# Mutating a nanobody against a rhodanese-related sulfurtransferase

The target is a rhodanese-related sulfurtransferase from Candidatus Nanohaloarchaeota.

Target sequence, possibly a single domain: MDTITTEELQQLKDSGKPFRLVDVLSIDHFQEEHIQGAVNLPLSDIASEAMDRFDMNDEIIVYCKDKECSASPKAAAKLESIGFQNVKDYEEGLKGWKNAGKPTES

Starting nanobody, with residues numbered sequentially along the chain: QVQLVESGGGLVQAGASLRLSCAASGSEDSDHGSFFGWYRQAPGKQRELVAAINDVGGRKNYADSVKGRFTISRDRAKNMVYLQMNSLKPEDTAVYYCNFFEHDGDEGDRSWGQGTQVTVSS

The predicted pose of the binder on its target:
Amino acid sequence: MDTITTEELQQLKDSGKPFRLVDVLSIDHFQEEHIQGAVNLPLSDIASEAMDRFDMNDEIIVYCKDKECSASPKAAAKLESIGFQNVKDYEEGLKGWKNAGKPTES
Amino acid sequence: QVQLVESGGGLVQAGASLRLSCAASGSEDSDHGSFFGWYRQAPGKQRELVAAINDVGGRKNYADSVKGRFTISRDRAKNMVYLQMNSLKPEDTAVYYCNFFEHDGDEGDRSWGQGTQVTVSS
């Protein structure tokens, strides 16, 4: 399981390289607040929706609320088991992003 | 449940073509988010997804290593899935498996059939 730090995620966003930032919590949580540029795909919907929404070669970064949230490592594992080749877990999640003073949206 | 039987493998020279077939049977009428996938496993390597086709919308996905060379297709009337493999390379040598992937809540172990061997000689 590959992970990405806050600084690495910021560098990726700054680079202009394409990637998918995926909030894996419920739509209600996503609508309340999410990292700028994220899309929502709840953990429970990954198996049924991921192959339609993403290319298997996309760089995909999953996250959830904070380091104690288990949804994002489970989401990463599920994407890898399906066959997605470039998956990383942003373990610090929304809380870590906000603590670093970085932008969110709703 | 879906039962899948692969065929069409063989020994070929580099640059040749093969067409793999996958006969599907059982309950496979999931309308959204399900896909058929061709996976391959070379000796000493993990199984990898090389091509997928969405069951309903027909959207296709390919690993970068096979783009432009492999084409997945589905014949819904015959319940068949095909993998057309052109310009084969020794690196394509593997056992090829067809699978129907659907949401189950866990990744759990999946039962894989025998598959069909593709061997590409240089």

Every structure and outcome here comes from a computer prediction, and none has been measured.

## F35L/E102L/G105R

The starting nanobody is the first reference. Its Phe35 rests against the target's Met51 and Ile82, its Glu102 grazes target Ala47, and its Gly105 has no lasting contact. Given F35L/E102L/G105R, the nanobody is predicted to bind worse.

The mutant has no reliable bound position, so its contacts are unknown. A smaller side chain at 35 or a more positive CDR3 loop could be responsible.

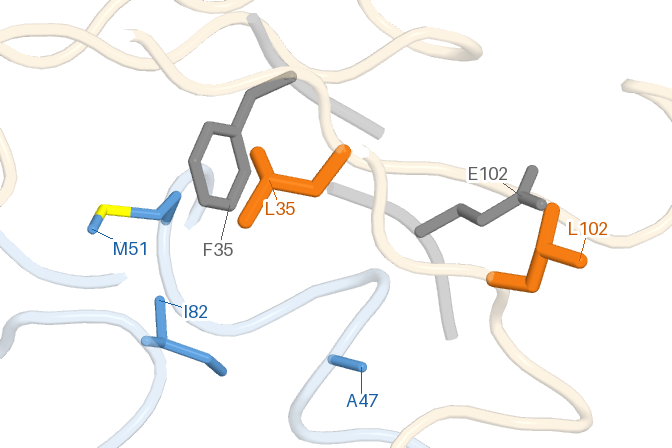
F35L and E102L near target Ala47, Met51 and Ile82, with old side chains in gray, new ones in orange and target residues in blue. These views use one predicted model apiece and draw its polar contacts as dashes; a bond that most other predictions lack is treated as absent in the text.

## V56R/H103L

The binder's Val56 makes no consistent contact, while its His103 lies against Ala47 and Ser48 on a target helix. V56R/H103L is predicted to leave the nanobody less able to bind.

Where the new side chains sit is uncertain, and losing the histidine ring cannot be separated from adding a charge to CDR2.

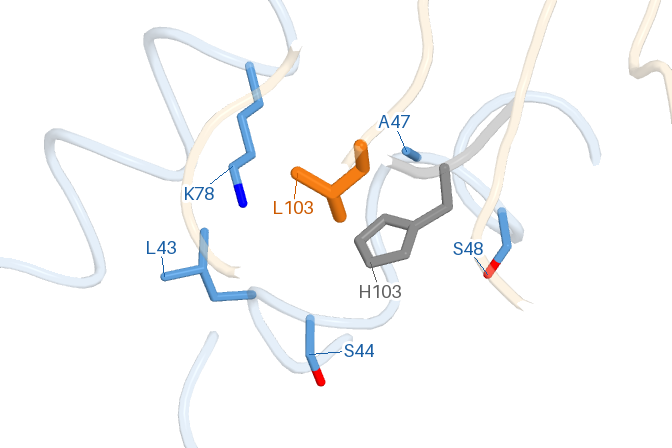
H103L near target Ala47, Ser48 and Lys78.

## F35L/R59K

Binder Phe35 covers target Met51 and Ile82. In CDR2, Arg59 hydrogen-bonds to the target backbone at Met51 and Phe54 and leans on target Asp52. Relative to the reference, F35L/R59K weakens the predicted association.

No dependable complex emerges. Lysine keeps the charge, but may fail to bridge backbone oxygens as arginine's branched tip can.

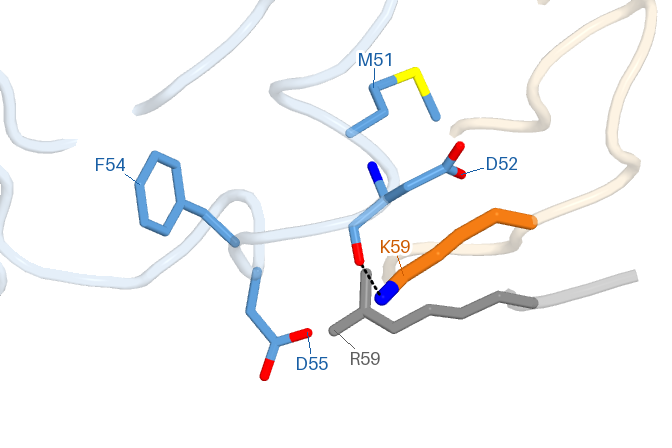
R59K beside target Met51, Asp52, Phe54 and Asp55.

## H32R/G33V/R59H

In CDR1, His32 brushes target Ser48, and Gly33 skims target Ala47, Ser48 and Asp52. If both are mutated along with the binder's backbone-gripping Arg59, as H32R/G33V/R59H, binding is expected to suffer.

The new contacts are unresolved. Histidine may be too short to replace arginine, and valine may crowd a spot that suits glycine.

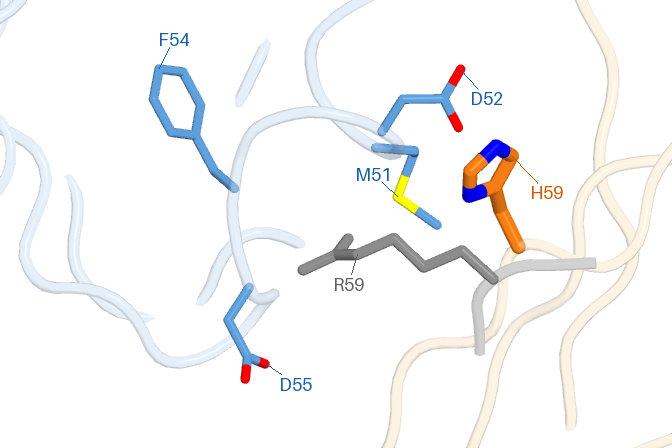
R59H beside target Met51, Asp52 and Phe54.

## H32I/A52I/G105S

The binder's Ala52 sits against target Met51, its His32 only grazes target Ser48, and its Gly105 has no steady partner. The H32I/A52I/G105S mutant is expected to be a poorer binder.

It cannot be placed with confidence. One possibility is that branched isoleucine takes up room that the target's methionine needs.

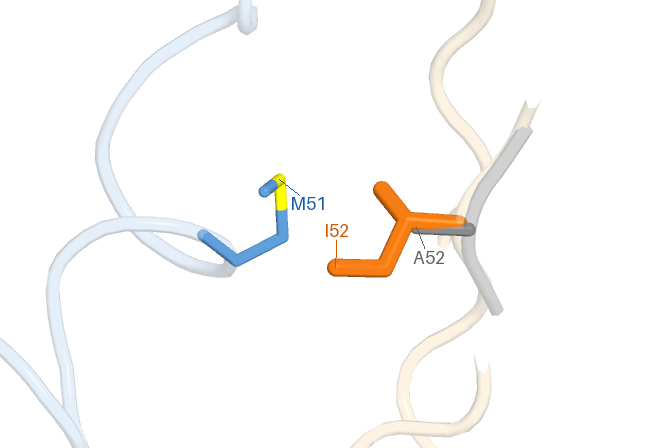
A52I near target Met51, with the mutant overlaid on the reference pose.

## G33Y/F35S/G105L

This mutant changes the binder's lightly touching Gly33, its uninvolved Gly105, and its Phe35, which meets target Met51 and Ile82. Compared with the reference, G33Y/F35S/G105L loosens the modelled association.

Its binding geometry is unclear. Small, polar serine would plausibly cover those two greasy target side chains poorly, though either glycine substitution could contribute.

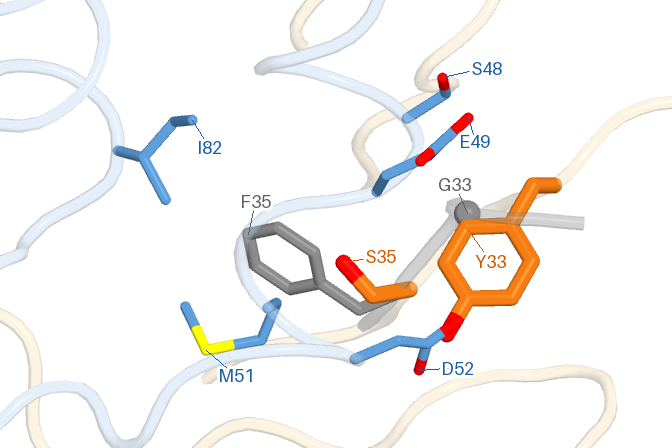
G33Y and F35S on the reference pose, near target Ser48, Met51, Asp52 and Ile82.

## G33E/E107T

Both binder positions make only glancing contact, Gly33 with target Ala47, Ser48 and Asp52, and Glu107 with target Lys78. With G33E/E107T, the nanobody is predicted to bind less well.

There is no trustworthy pose, but charge offers a hypothesis. The mutations add an acid near the target's Asp52 and remove one near its Lys78.

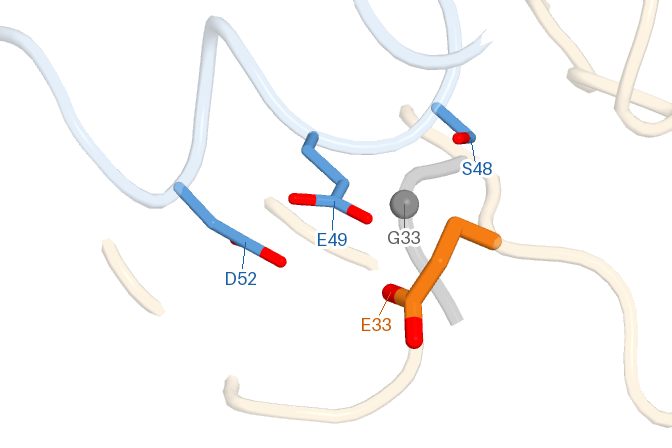
G33E superimposed on the reference pose, beside target Ser48, Glu49 and Asp52.

## G33T/R59Y

Binder Gly33 skims the target helix, and binder Arg59 bonds to the backbone of target Met51 and Phe54. G33T/R59Y is expected to reduce the nanobody's ability to bind.

The mutant's placement is doubtful. Tyrosine lacks arginine's charge and multiple hydrogen-bond donors, which may matter beside target Asp52, and threonine may restrict CDR1.

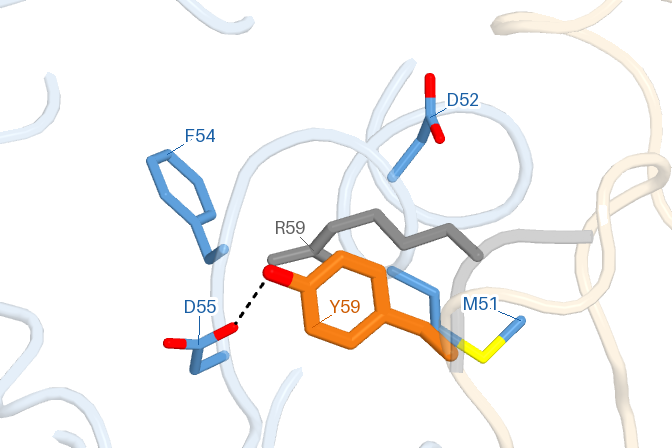
R59Y near target Met51, Asp52 and Phe54.

## G33R/F35V

Both mutations fall in CDR1, where Gly33 lightly meets the target helix and Phe35 contacts target Met51 and Ile82. Against the reference, G33R/F35V gives a weaker computed association.

No new contacts can be assigned. Arginine might seem a good match for target Asp52, but its bulk or valine's short reach could outweigh any attraction.

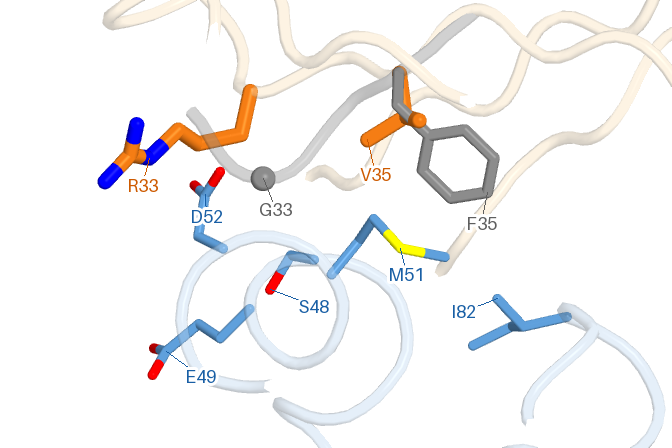
G33R and F35V laid over the reference pose, with target Met51, Asp52 and Ile82.

## G33L/F35Y/A52Y

The binder's Phe35 and Ala52 share target Met51 as a partner, while its Gly33 grazes the same helix. If the nanobody receives G33L/F35Y/A52Y, its predicted binding worsens.

The arrangement is again uncertain. All three residues grow, so crowding around the methionine is a reasonable guess.

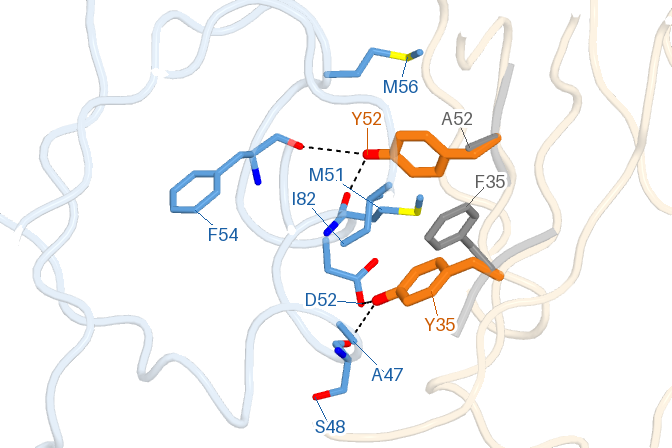
F35Y and A52Y among target Met51, Met56 and Ile82.

## G33V/F101L/H103L

In CDR3, Phe101 presses on target Ala47 and Ile82, and His103 on target Ala47 and Ser48, which binder Gly33 also brushes. The G33V/F101L/H103L mutant is predicted to be less capable of binding.

It yields no convincing complex. Losing two rings may thin the packing, although valine at 33 could also be the problem.

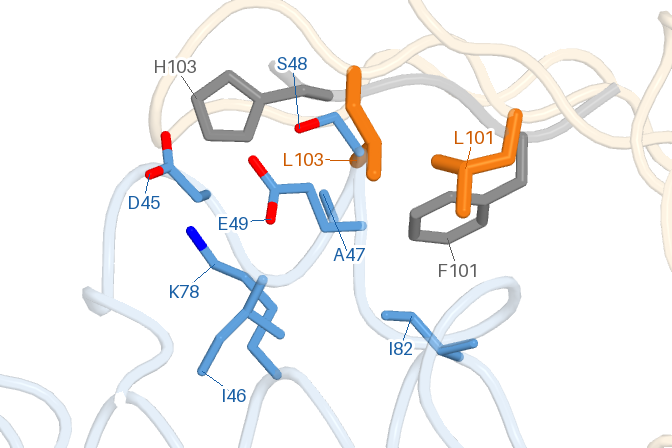
F101L and H103L overlaid on the reference pose, near target Ala47, Ser48 and Ile82.

## F35L/R110H

Binder Phe35 contacts target Met51 and Ile82, and Arg110 in CDR3 hydrogen-bonds to the backbone of target Ser81. Relative to the reference, F35L/R110H strengthens the predicted association. This mutant becomes the reference, and both mutations carry forward.

The binder's His110 keeps the backbone bond and adds one to the serine's side chain, while its Asp106 gains a backbone hydrogen bond to target Lys78. Binder Leu35 touches target Met51 but no longer Ile82. The added polar contacts may explain the gain, especially since F35L also appears in two losing mutants, but neither mutation is tested alone.

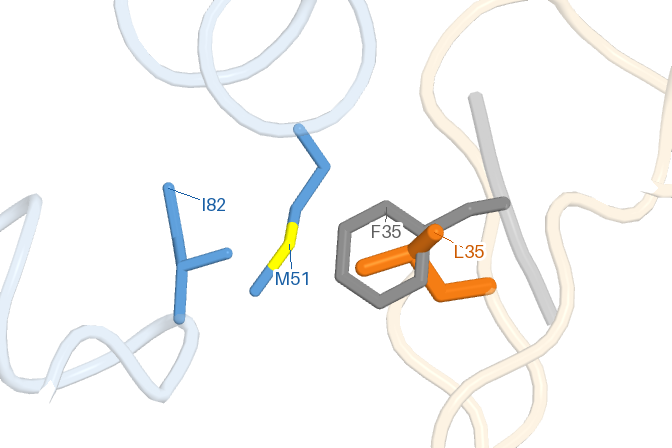
F35L beside target Met51 and Ile82.

## H103L/G108I

In the new reference, binder His103 still lies on target Ala47 and Ser48, and binder Gly108 has no stable contact. Given H103L/G108I, the nanobody is predicted to bind far worse.

With no reliable pose, contacts cannot explain the drop. Replacing flexible glycine with isoleucine might distort CDR3 between Asp106 and His110, both of which bond to the target.

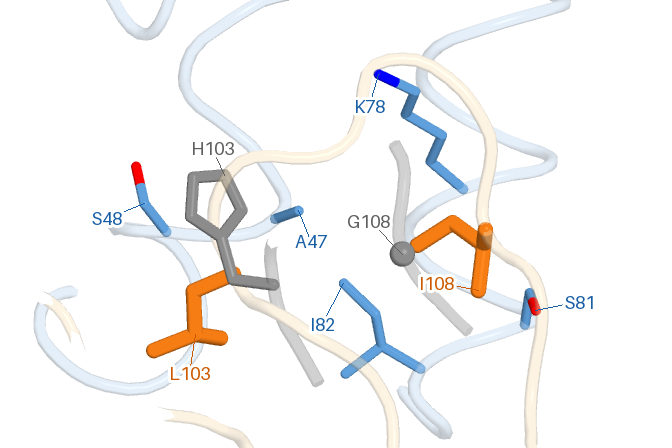
H103L and G108I with target Ala47, Ser48, Lys78 and Ser81.

## S34R/F101L

The binder's Ser34 has no regular partner, whereas its Phe101 spans target Ala47 and Ile82. S34R/F101L is expected to leave the nanobody much less able to bind.

The new interface is undetermined. Both mutants containing F101L fare poorly, suggesting that leucine cannot fill the ring's space, though each includes other changes.

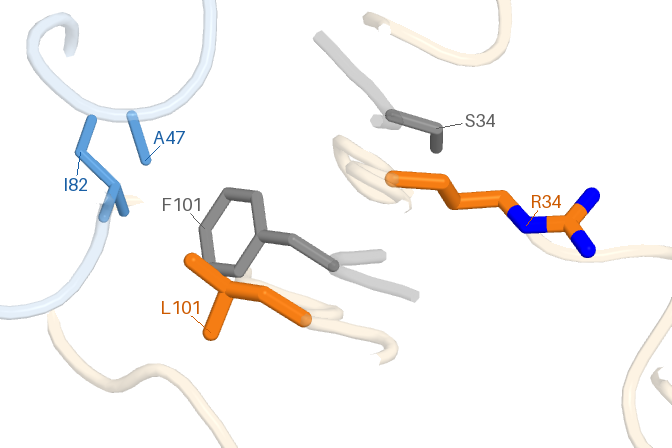
F101L and S34R with target Ala47 and Ile82.

## V56R/R59K

Binder Val56 remains without a steady contact, and binder Arg59 still engages target Asp52 and the backbone of target Met51 and Phe54. Compared with the reference, V56R/R59K greatly weakens the modelled association.

The mutant has no well-defined position. Both mutations have appeared in earlier losses, so either could be at fault, and extra positive charge alone seems insufficient for this acidic stretch of the target.

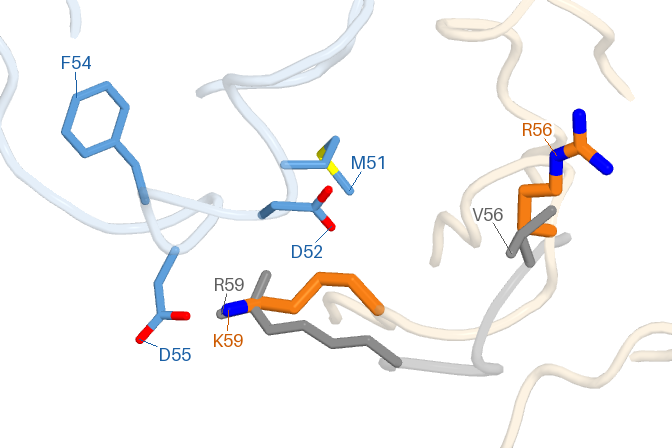
R59K and V56R with target Met51, Asp52, Phe54 and Asp55.

## R59L/N61R/G105D

The binder's Asn61 nestles against target Met51 and Met56 and hydrogen-bonds to the latter's backbone. Binder Arg59 holds the neighbouring target backbone, and binder Gly105 has no lasting contact. With R59L/N61R/G105D, binding is predicted to fall sharply.

The resulting contacts are unknown. Leucine's side chain cannot hydrogen-bond and arginine is much longer than asparagine, so two attachments to the target backbone may fail together.

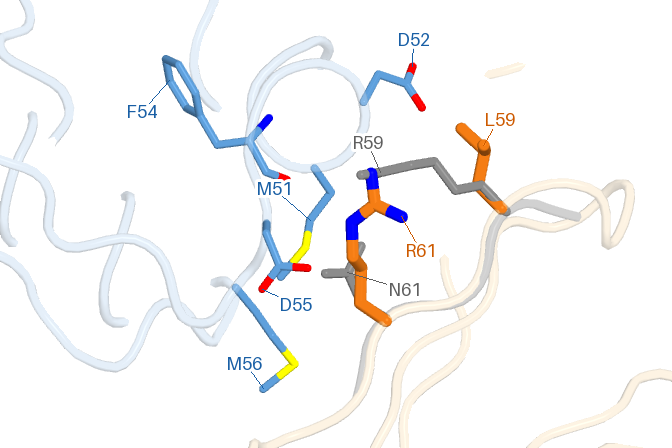
N61R and R59L placed on the reference pose, near target Met51, Asp52, Phe54 and Met56.

## S34R/G57T/H103L

Neither Ser34 nor Gly57 of the binder touches the target consistently, while its His103 rests on target Ala47 and Ser48. S34R/G57T/H103L is predicted to leave the nanobody far better able to bind, and all three mutations join the reference.

Binder Thr57 now presses against target Asp52 and hydrogen-bonds to it, a natural pairing of hydroxyl and carboxylate. The binder's Leu103 keeps only target Ala47, and its Arg34 finds no steady partner. Elsewhere, binder Leu35 reaches target Ile82, and binder Asn54 gains packing against target Asp52 and a bond to the backbone of target Ser48. Binder Arg59 loses its bond to the backbone of target Met51.

G57T is the likeliest contributor, since it adds direct contacts and its companions both occur in losing mutants. No mutant isolates it, however, so the gain belongs to the combination.

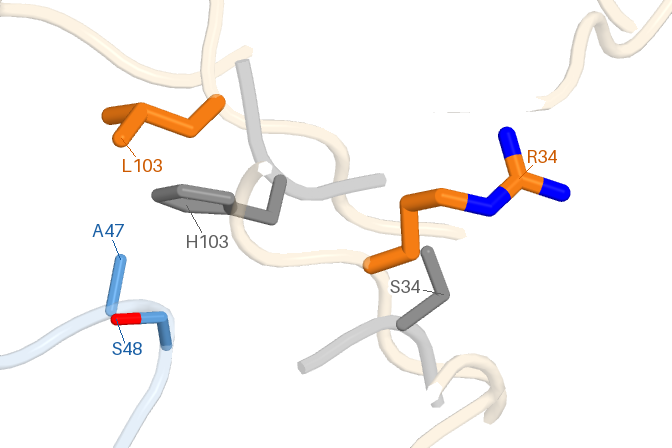
H103L and S34R with target Ala47 and Ser48.

## What this target wants from a binder

The best design carries S34R/F35L/G57T/H103L/R110H. It is predicted to bind far better than the starting nanobody, with a confidently modelled interface.

Final sequence: QVQLVESGGGLVQAGASLRLSCAASGSEDSDHGRLFGWYRQAPGKQRELVAAINDVTGRKNYADSVKGRFTISRDRAKNMVYLQMNSLKPEDTAVYYCNFFELDGDEGDHSWGQGTQVTVSS

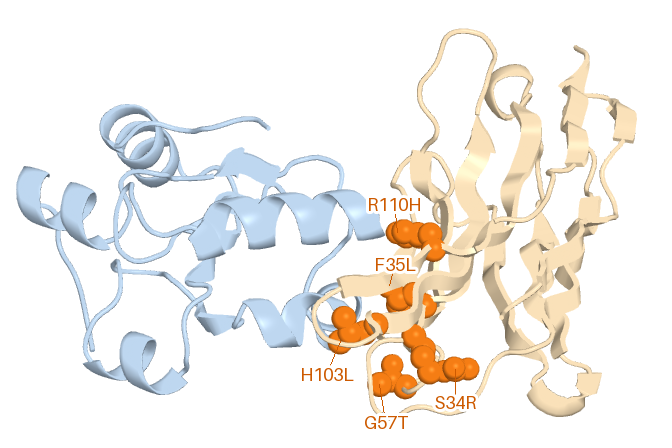
The final complex, with the target in pale blue, the binder in pale orange and side chains that differ from the start as orange spheres.

The predictions favor hydrophobic cover for the target's Ala47, Met51 and Ile82, supplied by the binder's Leu35, Phe101 and Leu103. Leucine can serve at 35 and 103 in suitable combinations, while 101 appears to prefer its aromatic ring. Framework Leu49 extends the cover to target Met56 and Gly83.

Around that patch, they favor compact hydrogen-bonding side chains. Binder Asn54 and Thr57 meet target Asp52, with binder Arg59 lying alongside. Binder Asn61 holds the target backbone at Met51, Phe54 and Met56, and binder His110 bonds to target Ser81. Further links join the binder's Tyr62 and Asp64 to target Asn57, its Asp106 backbone to target Lys78, and its Lys67, through a salt bridge, to target Asp55.

The predictions disfavor every tested mutant that replaces binder Gly33, enlarges Ala52, or gives up Arg59, Asn61 or Phe101. These cautions come from combined mutations, and context matters: F35L, S34R and H103L each appear in predicted losses, yet all belong to the best design.